Antibody substitutions against the BTB domain of mouse Kelch-like protein 22

The surface this antibody Fv covers on the BTB domain of mouse Kelch-like protein 22 spans helices, strands and a loop containing histidine and glycine. Acidic side chains lie alongside hydrophobic ones.

Here is the target: FDVVLVVEGKHIEAHRILLAASCDYFRGMFAGGLKEMEQEEVLIHGVSYNAMCQILHFIYTSELELSL

Here is the starting Fv: VH: QVQLVQSGAEVKKPGASVKVSCKASGYNLTMFDIHWVRQAPGQGLEWMGWINPQFGNTNYAQKVQGRVTMTADTSTSTAYMDLRSLRSDDTAVYYCARGTPYGRLDVWGQGTTVTVSS VL: DIVMTQTPLSLSVTPGQPASISCKSSQSVLFKKNLNVLYWYLQKPGQPPQLLINEASKRASGVPDRFSGSGSGTDFTLKISRVEAEDVGIYYCMQGLEEPFTFGQGTKVEIK

Here is the predicted structure of the unmutated complex.
């Protein structure tokens, strides 16, 4: 893991490149050159914790299926 | 250039509804949140809520909870704010603004004046 | 809710003189070690607000270096080293740490 997403005060470990490759929201976040994105922990307001967990579960499960 | 262009001014009676549009250009609408902020005449700024156009989820300020619906149509790059059961104290300029993941509002629309008069 | 309190609410400045605006939050807006989720906006007459300062101290793109922000936690300051006619308008601080996001009351800056 190379980033921790902080969503509604809760922590989620993730990978910047996987997130950015998976959807426009994360691509805007990590590929957009924002200086805040150099932080190890990143505050996220645009998604609830439960929604983020579901999105990340889908992203990571889809990458495992592709690599098999 | 990144730009948000809003629909024109509205005059409404109490009890009516208003739907304000916010068209994004120069970026993909799905990359950022859209926030709505209003400003009553001679008053400060009041945050109303946001929508995430990628995922469709929203969060509304308690003061407008139950009367507001925020939506986005990614195929037309347009966000909407629908405010119902209008009262005279809803008279304001309504702004849409692009929100970064950190909640800062880096690009603002020109504003839409909504006048609610009896 | 985090209450943002600005002082003064109105400021009349001779051109070329400095101006200073205070913003105090009812709770800390510091995220972790060093990220203050505090923004400054300028609303020029007849215009929408525009971002001036992010992270309490970092100028947004295209903002002149006469604007500087400082502070941490609950106490923040916006300074204009030499006020120019184009700096007239209402300055707002805003916290983005906790929803609902909240603004200060605004500080009107005028030239006298």
């Amino acid at each position: 893991f190379d980033v921790v997403l902080v969503v509604e005060g809760k922590h989620i470990e993730a990978h910047r490149i996987l997130l950015a490759a998976s959807c426009d929201y994360f691509r805007g976040m990590f590929a957009g050159g924002l200086k805040e994105m150099e932080q190890e922990e990143v505050l996220i307001h645009g998604v609830s914790y439960n929604a983020m967990c579901q999105i990340l579960h889908f992203i990571y499960t889809s990458e495992l299926e592709l690599s098999l | 250039q990144v730009q948000l262009v809003q629909s024109g001014a509205e005059v409404k009676k109490p009890g009516a509804s208003v739907k304000v549009s916010c068209k994004a250009s120069g970026y993909n609408l799905t990359m950022f949140d859209i926030h709505w902020v209003r400003q009553a005449p001679g008053q400060g700024l009041e945050w109303m809520g946001w929508i995430n156009p990628q995922f469709g989820n929203t969060n509304y300020a308690q003061k407008v909870q139950g009367r507001v619906t925020m939506t986005a149509d990614t195929s037309t790059s347009t966000a909407y704010m629908d405010l119902r059961s209008l009262r005279s104290d809803d008279t304001a300029v309504y702004y849409c603004a692009r929100g970064t993941p950190y909640g800062r509002l880096d690009v603002w629309g020109q504003g839409t004046t909504v006048t609610v008069s009896s | 809710d985090i209450v943002m309190t600005q002082t003064p609410l109105s400021l009349s400045v001779t051109p070329g003189q400095p101006a200073s605006i205070s913003c105090k939050s009812s709770q800390s807006v510091l995220f972790k070690k060093n990220l203050n989720v505090l923004y400054w906006y300028l609303q020029k007459p007849g215009q929408p607000p525009q971002l001036l300062i992010n992270e309490a101290s970092k100028r947004a793109s295209g903002v002149p270096d006469r604007f500087s922000g400082s502070g941490s936690g609950t106490d923040f300051t916006l300074k204009i080293s030499r006020v120019e006619a184009e700096d007239v308008g209402i300055y707002y601080c805003m916290q983005g740490l906790e929803e609902p996001f909240t603004f200060g009351q605004g500080t009107k800056v005028e030239i006298k």

Every structure and every effect on binding here is a computer model's judgment, not a measurement. Binder residues carry H: for the heavy chain or L: for the light, target residues have no prefix, and numbering is sequential along each chain. Each step modifies the template, the best design so far.

What would you expect H:Pro101Ala and H:Tyr102Asn, in CDR-H3, to do to binding? They are predicted to strengthen it, and both enter the template. Alanine gives up proline's packing against Met29 and its backbone hydrogen bond with His45. Asparagine trades tyrosine's broad packing and bond to the Glu36 backbone for hydrogen bonds to Gln39 and the Leu43 backbone. These may outweigh the losses, but neither substitution can take sole credit.

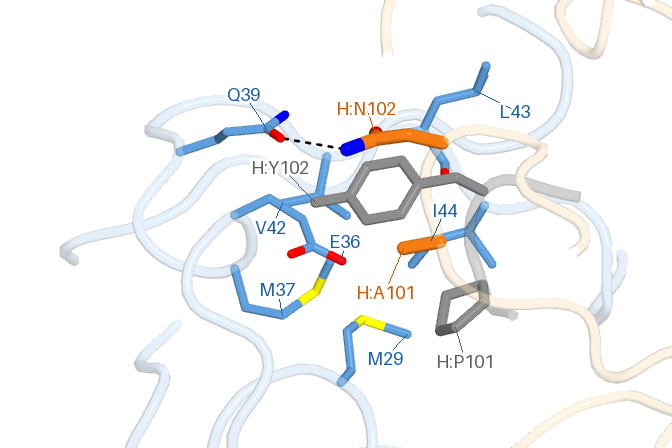
H:Pro101Ala and H:Tyr102Asn near Met29, Gln39 and Leu43, with old side chains gray, new ones orange and target residues blue. Only one of the repeated predictions is pictured each time, with dashes for its possible hydrogen bonds; some don't hold up in repeat predictions, and the text doesn't count them.

Is there any binding penalty from H:Asp33Ala in CDR-H1 with H:Gln54Asp in CDR-H2? None: the prediction is a bonus, and both are kept. H:33 only grazes the target either way. H:Asp54 retains glutamine's hydrogen bonds to the Asp24 and Tyr25 backbone, despite bringing like charges together. Nearby, H:Trp50 gains contact with Val47 and H:Phe55 with Cys23, so the benefit may be indirect.

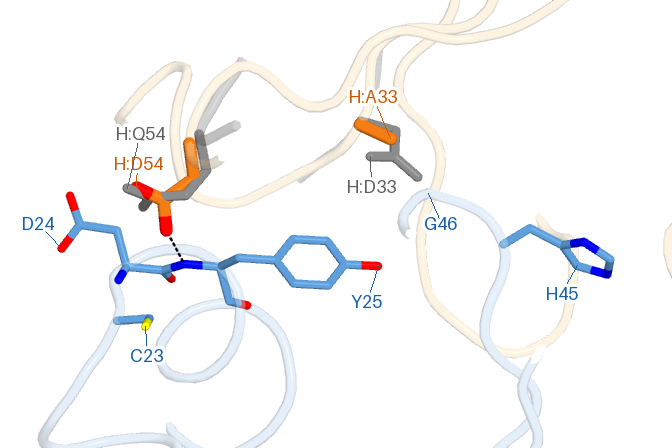
H:Asp33Ala and H:Gln54Asp near Asp24, Tyr25 and Gly46.

Should H:Ala101Pro be considered a gain-of-binding variant? Yes, it gains predicted binding, and proline returns to the template. Where alanine only brushed the surface, the ring rests against Met29 and Ile44, and the backbone bond with His45 reappears. Proline probably both fills space and steadies CDR-H3.

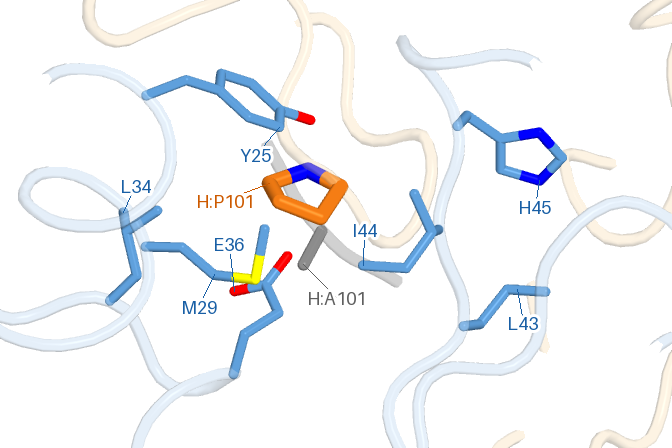
H:Ala101Pro beside Met29, Ile44 and His45.

How would you evaluate the effect of H:Asp54Phe on affinity? No discernible effect is predicted, so aspartate stays. Phenylalanine loses the hydrogen bonds to the target backbone, but lies against Cys23, Asp24 and Tyr25 and removes the like charge beside Asp24. These changes may roughly cancel.

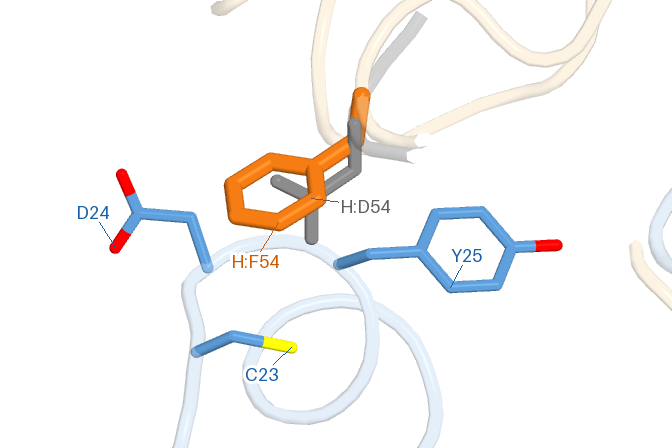
H:Asp54Phe beside Cys23, Asp24 and Tyr25.

Do H:Trp50Ile in CDR-H2 and L:Glu99Gln in CDR-L3 hurt or help? They hurt modelled binding badly, and the template stands. Glutamine still hydrogen-bonds to His45. Isoleucine meets His45 and Gly46 but misses Val47, which tryptophan covered, and H:Asn52 loses its bond to the Gly46 backbone. The large ring may help seat CDR-H2, though this step does not isolate it.

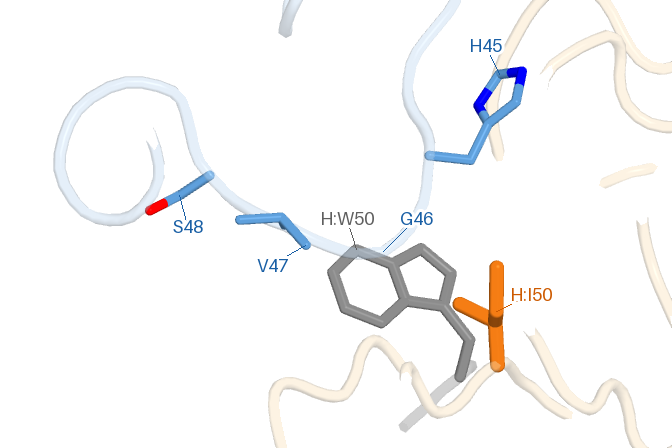
H:Trp50Ile beside His45, Gly46 and Val47.

What might H:Asn102Arg do to the strength of binding? It is predicted to weaken it greatly, and is dropped. In the template, asparagine touches Glu36 and bonds to the Leu43 backbone. Arginine finds no lasting partner, and the binder shifts on the target, suggesting that this long, charged side chain is hard to accommodate.

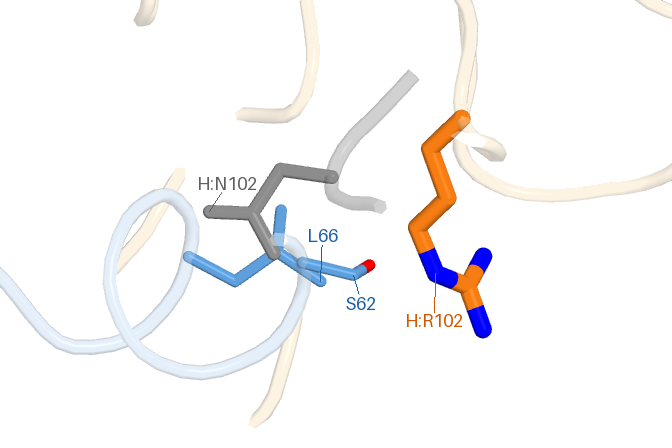
H:Asn102Arg, with the old binder laid onto the new pose and target Ser62 and Leu66 drawn.

Any penalty from H:Phe32Arg, H:Asn57Asp and H:Gly103Leu, one in each heavy-chain CDR? No, computed binding improves, and all three join the template. Leucine leans on His45, which glycine hardly reached, although L:Glu99 loses its hold there. Aspartate keeps asparagine's hydrogen bonds to Ser48 and contact with Ala51, while arginine loosens the contact with Leu34. Added packing and a charged hydrogen-bond acceptor could both contribute, but we cannot separate them.

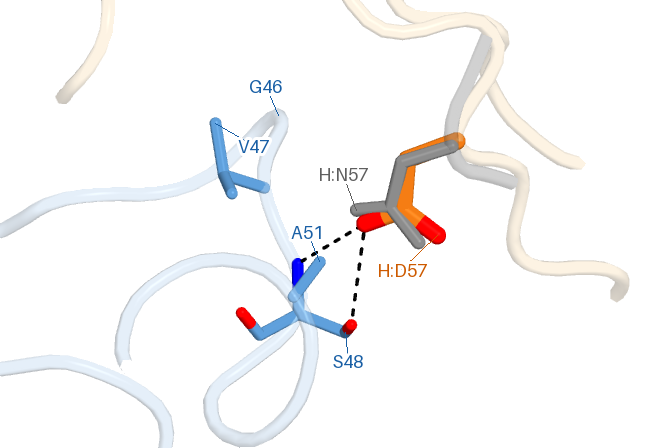
H:Asn57Asp beside Ser48 and Ala51.

Do H:Met31Ser and H:Asp57Ser make a gain-of-binding variant? No, it loses much of its predicted binding and is set aside. Methionine in CDR-H1 lay along Asp24, Arg27 and Gly28, and aspartate bonded to the Ser48 side chain and backbone. Serine appears too short for either job.

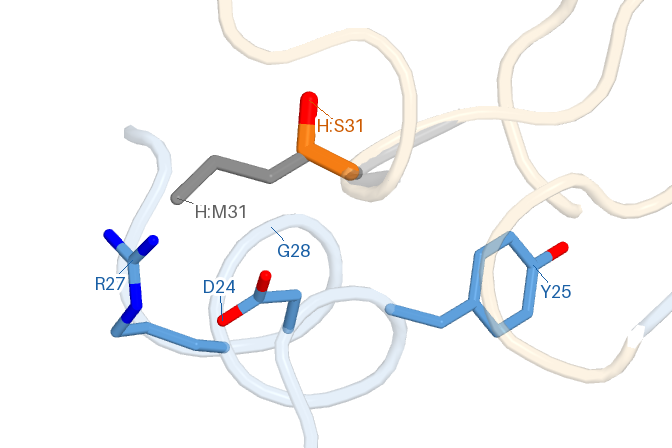
H:Met31Ser beside Asp24, Arg27 and Gly28.

How does L:Gly96Gln, in CDR-L3, affect affinity? Computed affinity falls sharply, so glycine remains. Its backbone hydrogen bond to His45 disappears in the variant, and glutamine only skims Leu43 and His45. A new salt bridge from L:Glu55 to Lys35 does not compensate. The loop may need glycine's small size or backbone freedom.

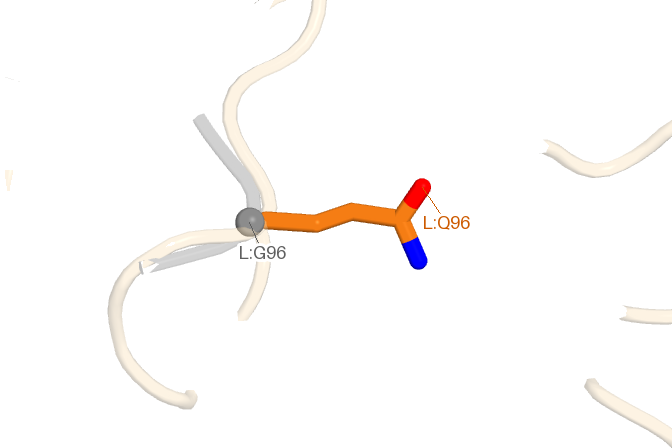
L:Gly96Gln, with no target residue close enough to be drawn.

Would you say H:Arg32Leu with L:Phe101Tyr hurts or helps? The pair hurts predicted binding severely, and neither is kept. H:32 stays at the margin, and either ring at L:101 in CDR-L3 touches His45, so the local contacts explain little. Elsewhere, H:Asn28 and H:Met31 let go of Asp24, hinting at a disturbed CDR-H1.

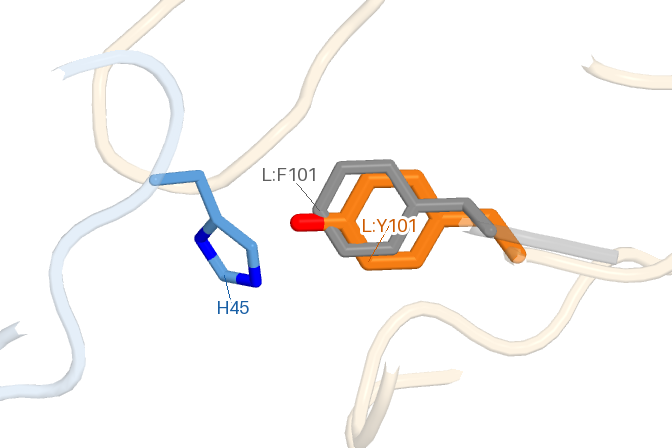
L:Phe101Tyr beside His45.

What do you expect from H:Asn28Thr with H:Asp57Ser? Much weaker binding is predicted, and the template is unchanged. Threonine in CDR-H1 loses asparagine's hydrogen bond to Asp24, and serine again loses Ser48. Both replacements are polar, but their hydroxyls probably fall short of those partners.

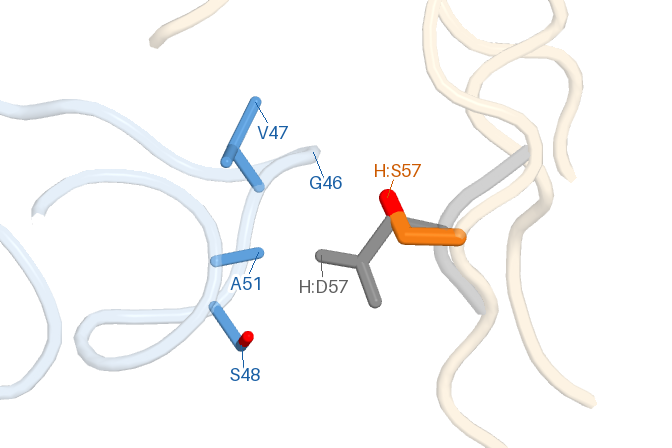
H:Asp57Ser near Gly46, Ser48 and Ala51.

Is there a penalty for H:Asn28Ser with H:Pro101Ser? Yes, a large one in computed binding, so both are discarded. The bond from H:28 to Asp24 goes again. Serine at H:101 preserves the backbone bond with His45 and contact with Met29 and Ile44, but loses Met37. Giving up proline's rigidity may add to the cost.

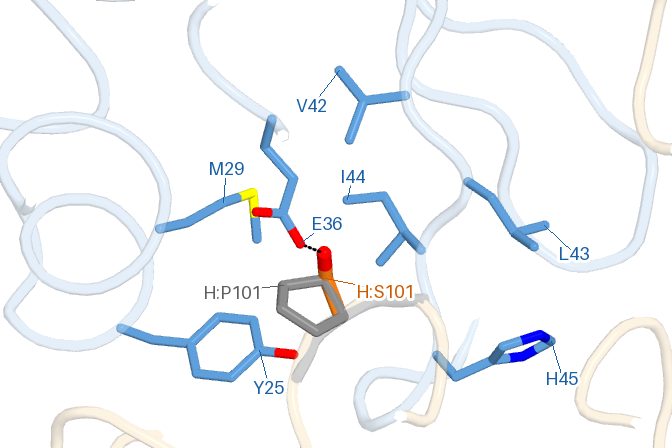
H:Pro101Ser near Met29, Ile44 and His45.

Should we count H:Trp50Gln with H:Asn102His as a gain? No, predicted binding drops steeply, and the template holds. Tryptophan covered Gly46 and Val47, and asparagine by now rested against Met37. The variant cannot be placed reliably on the target, so there are no new contacts to interpret.

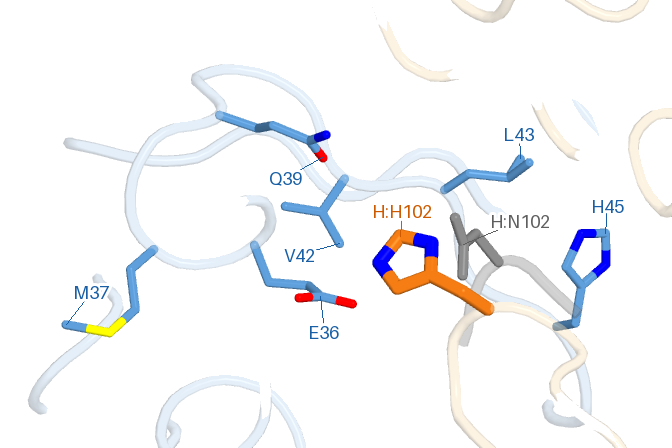
H:Asn102His with target Glu36, Met37 and Leu43.

What is the effect of H:Asp54Gln with L:Phe101Tyr on affinity? Modelled affinity decreases greatly, and neither is carried forward. Glutamine touches Cys23 but loses the bonds to the Asp24 and Tyr25 backbone, while tyrosine stays against His45. Glutamine made those bonds in an earlier template, so context seems to matter. Tyrosine's added hydroxyl is also suspect, having now appeared in two poor variants, though never alone.

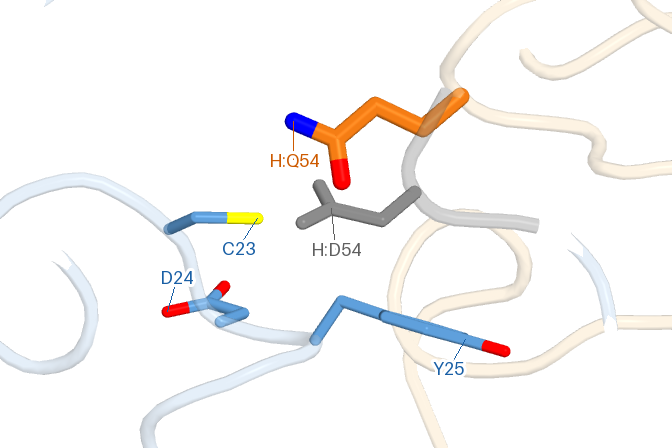
H:Asp54Gln beside Cys23, Asp24 and Tyr25.

Do L:Phe31Leu and L:Val37Trp, both in CDR-L1, help or hurt? They hurt computed binding considerably and are left out. Phenylalanine spanned Val6, Val42 and Leu43, whereas leucine reaches only Leu43. Tryptophan, for all its bulk, just touches Leu43 as valine did, and L:Leu97 loses its backbone bond to His45. Poorer coverage of the hydrophobic strands, or crowding, could be responsible.

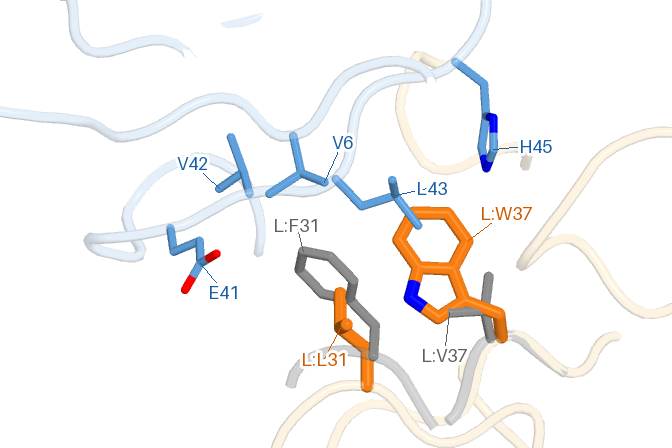
L:Phe31Leu and L:Val37Trp near Val6, Val42 and Leu43.

Finally, what should L:Phe101Val do to binding? Next to nothing, by prediction, and the template keeps phenylalanine. Valine makes no lasting contact in place of the ring against His45, but L:Glu99 regains its hydrogen bond and packing there, perhaps compensating.

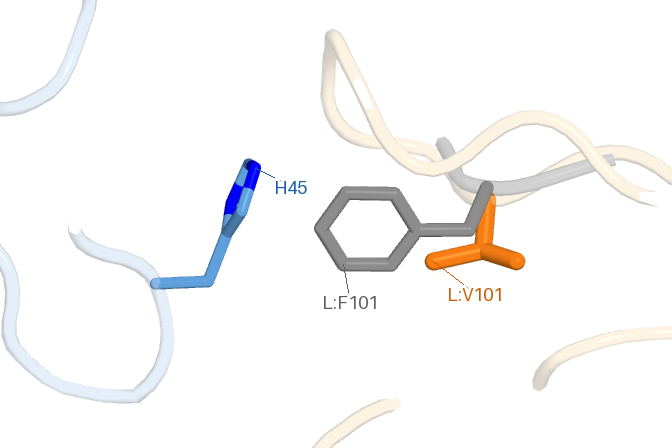
L:Phe101Val near His45.

The best design overall is the template from the seventh step, predicted to bind far better than the start. It carries H:Phe32Arg, H:Asp33Ala, H:Gln54Asp, H:Asn57Asp, H:Tyr102Asn and H:Gly103Leu, with the light chain unchanged.

Here is its sequence: VH: QVQLVQSGAEVKKPGASVKVSCKASGYNLTMRAIHWVRQAPGQGLEWMGWINPDFGDTNYAQKVQGRVTMTADTSTSTAYMDLRSLRSDDTAVYYCARGTPNLRLDVWGQGTTVTVSS VL: DIVMTQTPLSLSVTPGQPASISCKSSQSVLFKKNLNVLYWYLQKPGQPPQLLINEASKRASGVPDRFSGSGSGTDFTLKISRVEAEDVGIYYCMQGLEEPFTFGQGTKVEIK

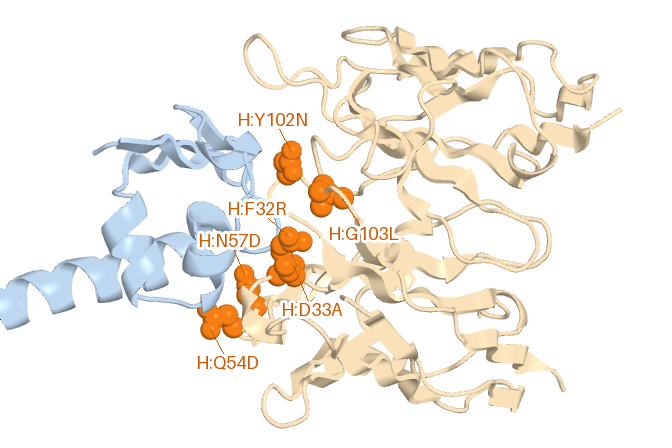
The final complex, with the target pale blue, the binder pale orange and side chains that differ from the start as orange spheres.

So what does this target want from a binder? Around Ile44 to Ser48, the predictions favor close packing combined with backbone hydrogen bonds. Single substitutions give the clearest support: proline over alanine at H:101, compact asparagine over arginine at H:102, and glycine over glutamine at L:96.

Combined substitutions suggest, less firmly, a large aromatic at H:50, an aspartate reaching Ser48 at H:57 and a leucine against His45 at H:103. Near Asp24 they favor a hydrogen-bonding asparagine at H:28 and a long, hydrophobic methionine at H:31, and over the strands a phenylalanine at L:31. There is some latitude at H:54, which tolerates phenylalanine, and at L:101, which tolerates valine. The predictions argue against shortening side chains that reach polar partners or shrinking the rings at H:50 and L:31, and they counsel caution with tyrosine at L:101.